Sequence edits in a minibinder against a bacterial flavin reductase-like protein

The target was a bacterial flavin reductase-like domain-containing protein.

Target sequence, possibly a single domain: MIDPQVMRDVLGHFVSGVTVVTAMGADGPVGFTCQSFSSLSLDPPLVAFAPARTSTTWPRLRDARRFCVNVLAEEQRDLSRQFARSGTDKYAGVSWAESPYGSPVLDGVVAWIDSELWAEYDGGDHTIVVARVLDLGADASRTPLLFHRGAYGLQAALLDPEG

Starting binder sequence: MIRVVELLGIKLVPREVYIDGELRDGYAVFFKYRLDGRIWSMSIQIPRDKSDEKEILKEFAKELKERLKSPIIIKEGDYYEVLR

All structures were predicted, and each effect reflects a model's assessment of the interface rather than a measurement.

The first candidate changed the binder's W to R at position 40 and M to W at position 42, both in strand 3, and was predicted to bind much more weakly than the starting design. W40 had rested against target W96, A97 and D107, and M42 against target S95. The edited binder could not be placed reliably. Loss of an aromatic surface or crowding at position 42 may have been responsible.

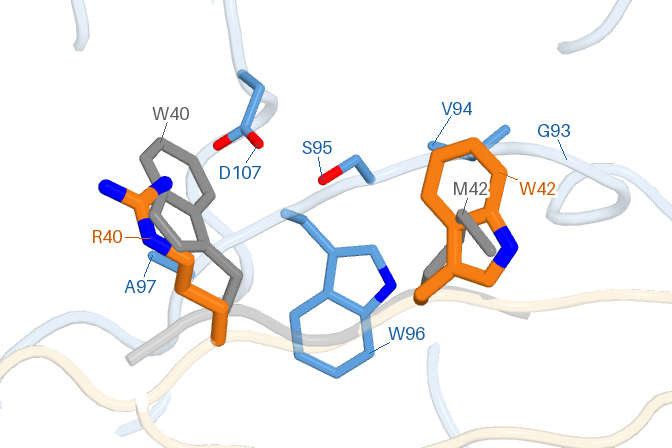
W to R at position 40 and M to W at position 42 near target S95, W96, A97 and D107, with old side chains gray, new ones orange and target residues blue. Each close-up shows one of several predicted models, with close polar atoms joined by dashes; the text counts only contacts that most of the models share.

With F to L at position 30 in strand 2 and M to F at position 42, the modelled interaction got weaker. The binder's F30 had lain against target P29 and W96, rings that a leucine might cover less well. No dependable binding arrangement emerged, and the effects of the two edits could not be separated.

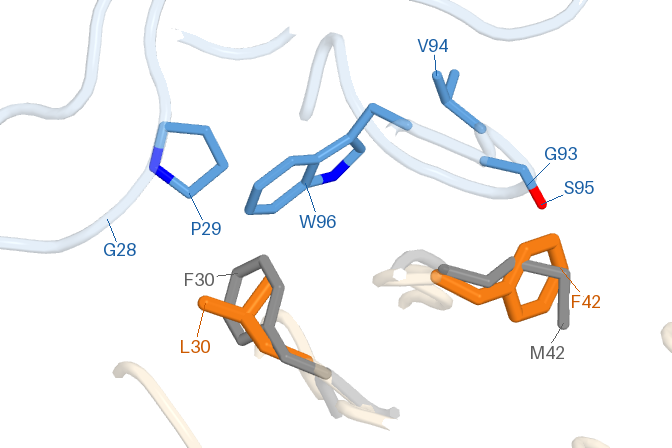
F to L at position 30 and M to F at position 42, with target P29, S95 and W96.

In helix 1, E to D at position 63 was paired with R to G at position 67, and the modelled interface deteriorated. E63 had contacted target G93, and R67 had hydrogen-bonded to target S95. Both edits reduced reach, and glycine can destabilize a helix, but the new placement was too uncertain to confirm either explanation.

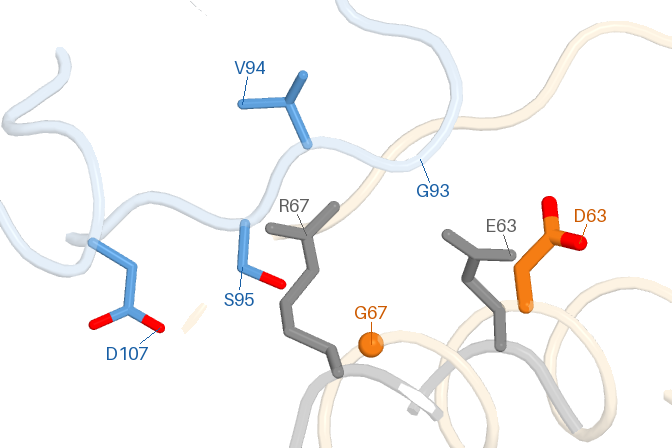
E to D at position 63 and R to G at position 67, with target G93, S95 and D107.

A candidate carrying A to V at position 28 and S to G at position 43 was predicted to bind far more weakly. A28, in strand 2, had only grazed target D89. S43, in strand 3, had sat against target Y91 and W96 while its backbone hydrogen-bonded to those of target G93 and V94. Glycine may have loosened this pairing, or valine may have been too bulky; the complex was not modelled with confidence.

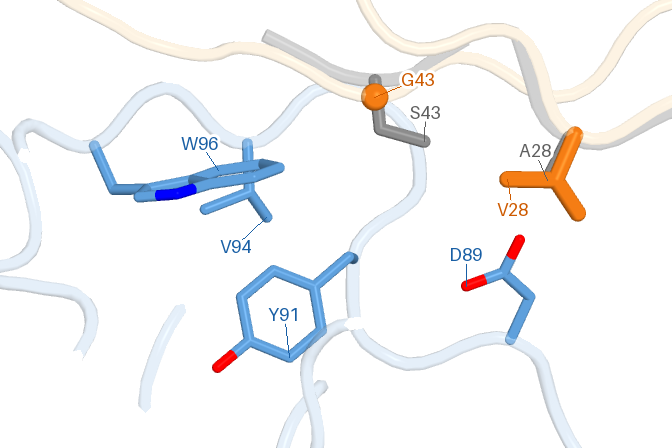
A to V at position 28 and S to G at position 43, overlaid on the earlier design's pose near target D89, Y91, V94 and W96.

The single edit S to A at position 43 made the modelled interaction stronger, and this candidate replaced the starting design as the current lead. Alanine kept the same contacts with target Y91 and W96 and the same backbone bonds to G93 and V94. Its methyl group probably suited these aromatic surroundings better than serine's hydroxyl, which is costly to bury without a partner.

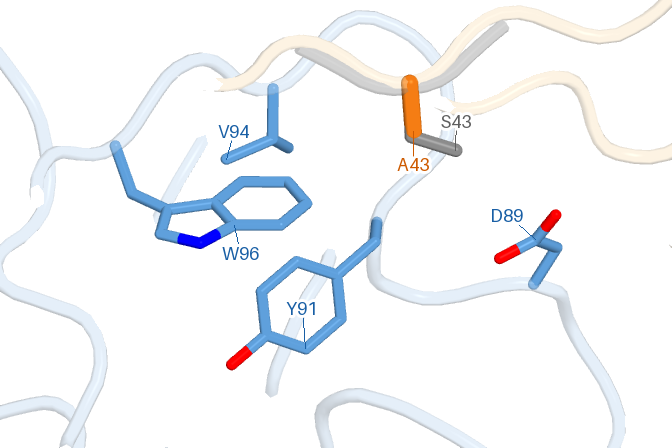
S to A at position 43, with target Y91, V94 and W96.

Changing Y to T at position 33, in strand 2, gave a binder predicted to bind more weakly than the current lead. Y33 had only brushed target S95 in the lead, and threonine made no persistent contact. Elsewhere, binder W40 lost target W96 and gained S95, while binder I39 gained packing and a backbone hydrogen bond with target E98. The tyrosine may therefore have helped to position the neighbouring strand.

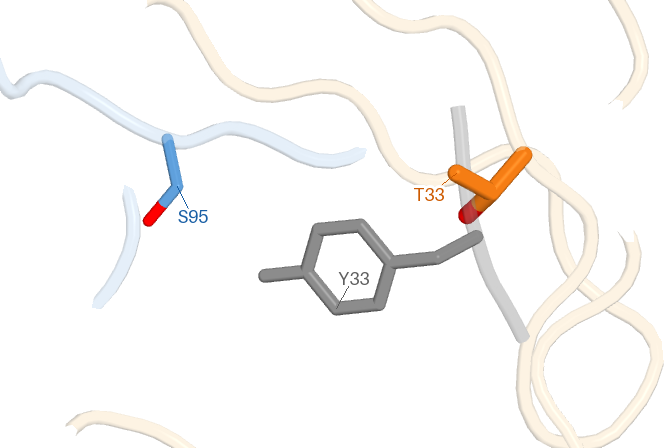
Y to T at position 33, with target S95.

After Y to I at position 33, the modelled interface deteriorated sharply, and the binder had no reliable placement. The marginal contact with target S95 could not explain so large an effect. Since neither a polar nor a nonpolar branched residue made up for tyrosine, its ring may have supported the binder's own structure.

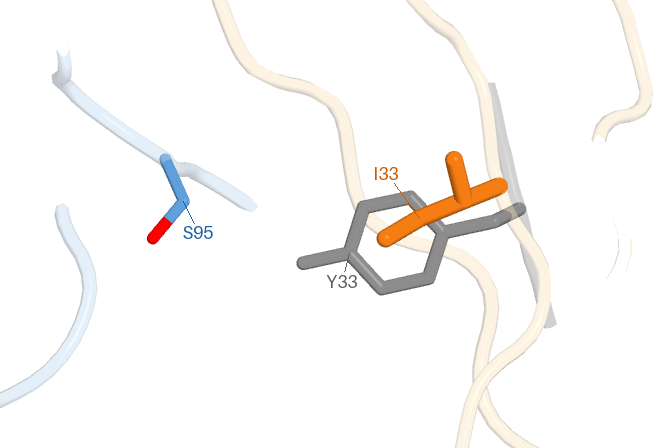
Y to I at position 33, with target S95.

The modelled interaction also got much weaker with F to V at position 30. Phenylalanine had spanned target P29 and W96, whereas valine reached only W96. This isolated edit suggested that the position needed a side chain large enough to cover both rings.

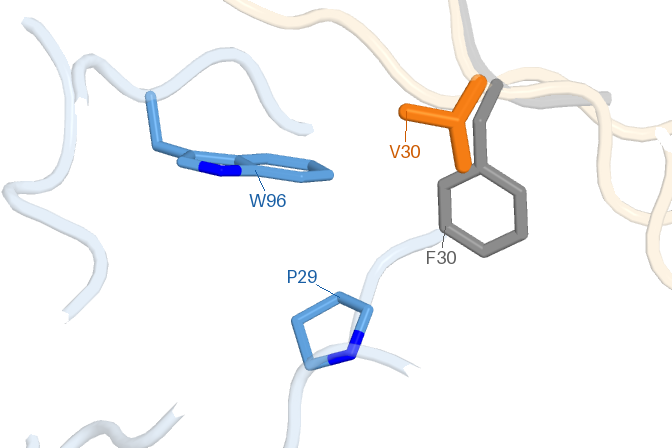
F to V at position 30, with target P29 and W96.

Combining F to Y at position 30 with M to Y at position 42 improved the modelled interface, and both edits joined A43 in the current lead. Y30 preserved the contacts with target P29 and W96. Y42 lay along target G93, V94 and S95, where methionine had met only S95. This broader coverage may have outweighed the loss of binder R15's salt bridge to target D89 and binder R67's packing against target S95, although neither tyrosine was tested alone.

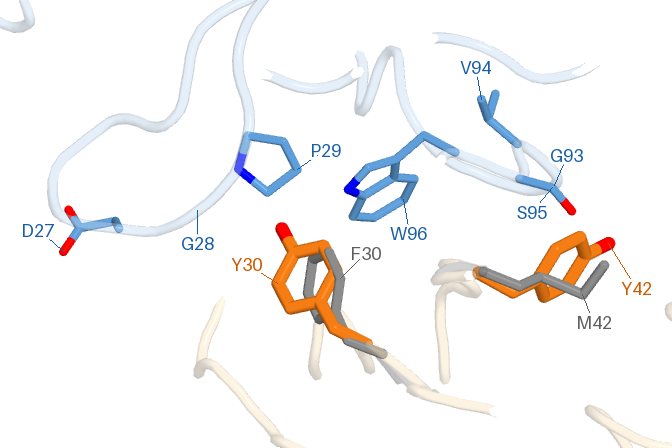
F to Y at position 30 and M to Y at position 42, with target P29 and G93 through W96.

The edit L to E at position 23, in strand 2, left predicted binding essentially unchanged, and the current lead was retained. Consistent with this, neither residue made lasting contact with the target.

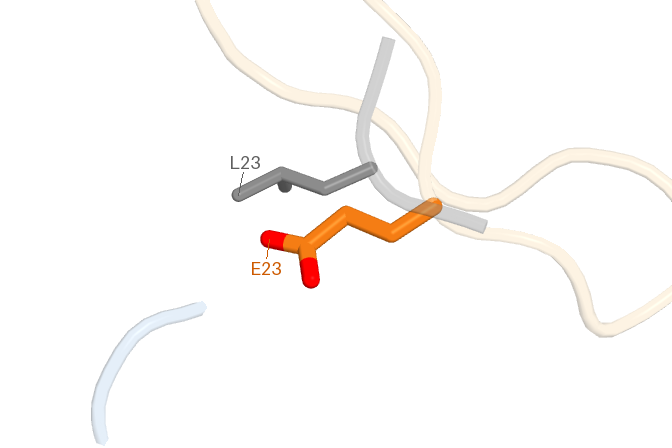
L to E at position 23, with no target residue near enough to show.

The next candidate combined L to E at position 23, Q to N at position 45, R to K at position 67 and L to E at position 83. It was predicted to bind more tightly and became the current lead with all four edits. In strand 3, N45 kept glutamine's hydrogen bond to target D89 but gave up its packing against D89 and A92. K67 kept the salt bridge to target D107 but lost the hydrogen bond to S95. Neither glutamate engaged the target. In binder strand 1, V17 gained packing against target D89 and Y18 a backbone hydrogen bond to it. The shorter N45 may have let that strand approach, but no single edit could be credited.

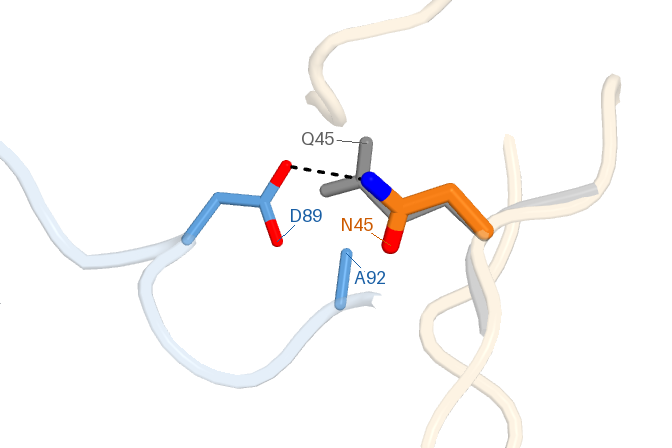
Q to N at position 45, with target D89 and A92.

Together, R to I at position 15, E to D at position 16, Y to F at position 42 and N to H at position 45 made the modelled interaction much weaker. In strand 1, R15 had hydrogen-bonded to the target backbone at D27 and T88, whereas isoleucine scarcely reached T88. D16 and H45 formed hydrogen bonds with target T88, and H45 lay against target D89 and A92, but the D89 hydrogen bond from position 45 disappeared, as did the D89 contacts gained by binder V17 and Y18. F42 touched the same residues as tyrosine. The lost polar bonds to the target's loops were a plausible cause.

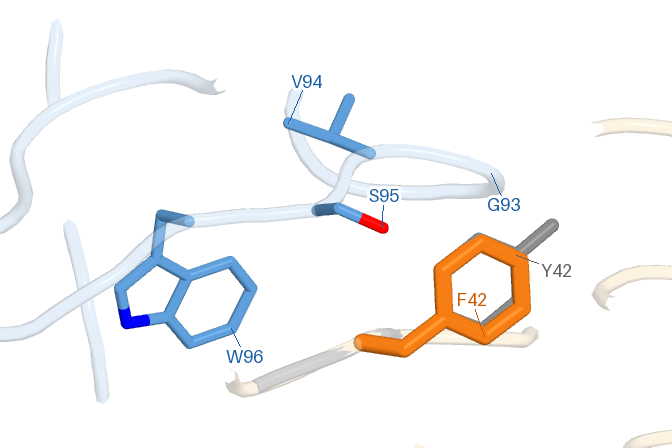
Y to F at position 42, with target G93 through W96.

Restoring four starting residues, by Y to F at position 30, Y to M at position 42, A to S at position 43 and N to Q at position 45, made the modelled interface deteriorate greatly. Positions 30 and 43 kept their contacts, but M42 no longer covered target G93 and V94. Q45 rested against target D89 and A92 without a hydrogen bond. Binder V17 lost its packing and Y18 its backbone bond with target D89, although binder R15 regained its salt bridge there. Reduced coverage and the return of a hydroxyl at position 43 may both have contributed.

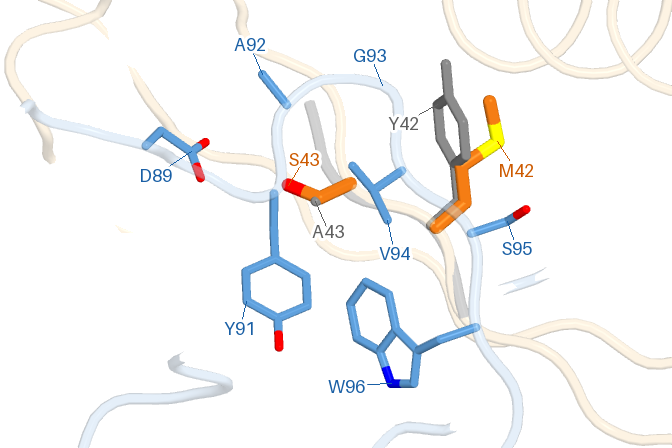
Y to M at position 42 and A to S at position 43, with target Y91 through W96.

With Y to E at position 18 and I to K at position 39, the modelled interaction stayed about the same, and neither edit was kept. E18 lacked tyrosine's contacts with target D89, and binder V17 also lost touch with it. Position 39, in strand 3, remained at the fringe of target A97. The contacts of V17 and Y18 thus appeared dispensable, making them a doubtful explanation for the earlier outcomes.

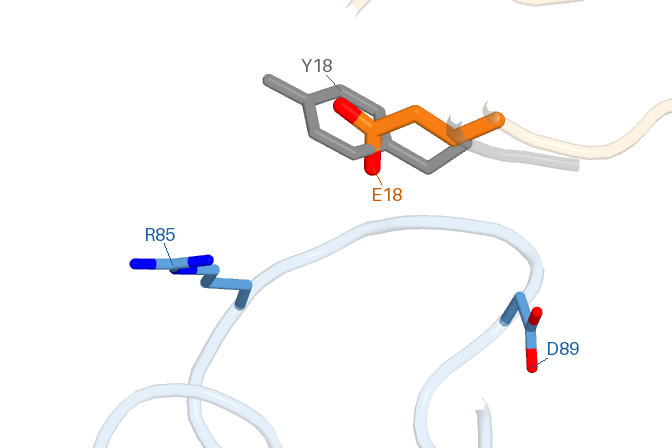
Y to E at position 18, with target R85 and D89.

A candidate with Y to F at position 42 and A to I at position 43 was predicted to bind more weakly. F42 again preserved the contacts with target G93, V94 and S95. I43 touched target P29 and W96, but lost Y91 and the backbone hydrogen bonds to G93 and V94. Binder Y33 and W40 gained contacts with target S95, while V17 and Y18 lost contacts with target D89. Isoleucine's bulk probably disturbed the strand pairing, though a cost from removing the hydroxyl at position 42 could not be excluded.

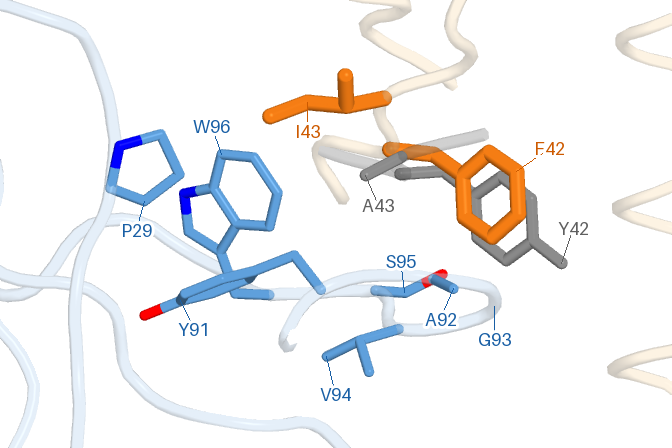
Y to F at position 42 and A to I at position 43, with target P29 and Y91 through W96.

The best design overall carried E23, Y30, Y42, A43, N45, K67 and E83. Its interface was modelled with confidence, and it was predicted to bind far more tightly than the starting design.

Final binder sequence: MIRVVELLGIKLVPREVYIDGEERDGYAVYFKYRLDGRIWSYAINIPRDKSDEKEILKEFAKELKEKLKSPIIIKEGDYYEVER

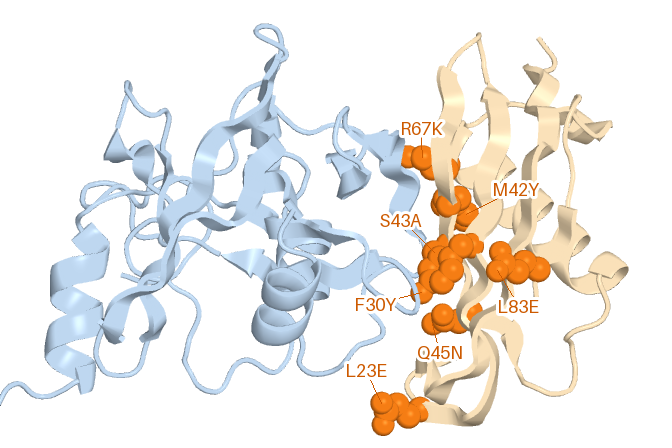
The final complex, with the target pale blue, the binder pale orange and side chains that differ from the start as orange spheres.

The predictions favored a binder whose strand 3 paired with target G93, V94 and W96 through the backbones of positions 41 and 43. A small nonpolar residue, alanine, fared best at position 43, against target Y91 and W96. Around this pairing, the preferred designs had aromatic side chains: at position 30 to span target P29 and W96, at position 40 against target W96, A97 and D107, and at position 42, as tyrosine, along target G93 through S95. Polar binder residues lined the edges, with R15 bonding to the backbone of target D27 and T88, N45 to target D89 and K67 to target D107, although their separate contributions were not established. The predictions argued against valine at position 30 and against replacing Y33 with a smaller branched residue. On the weaker evidence of combined edits, they also disfavored glycine or a bulky residue at position 43, and the loss of W40, R15 or the positive charge at position 67.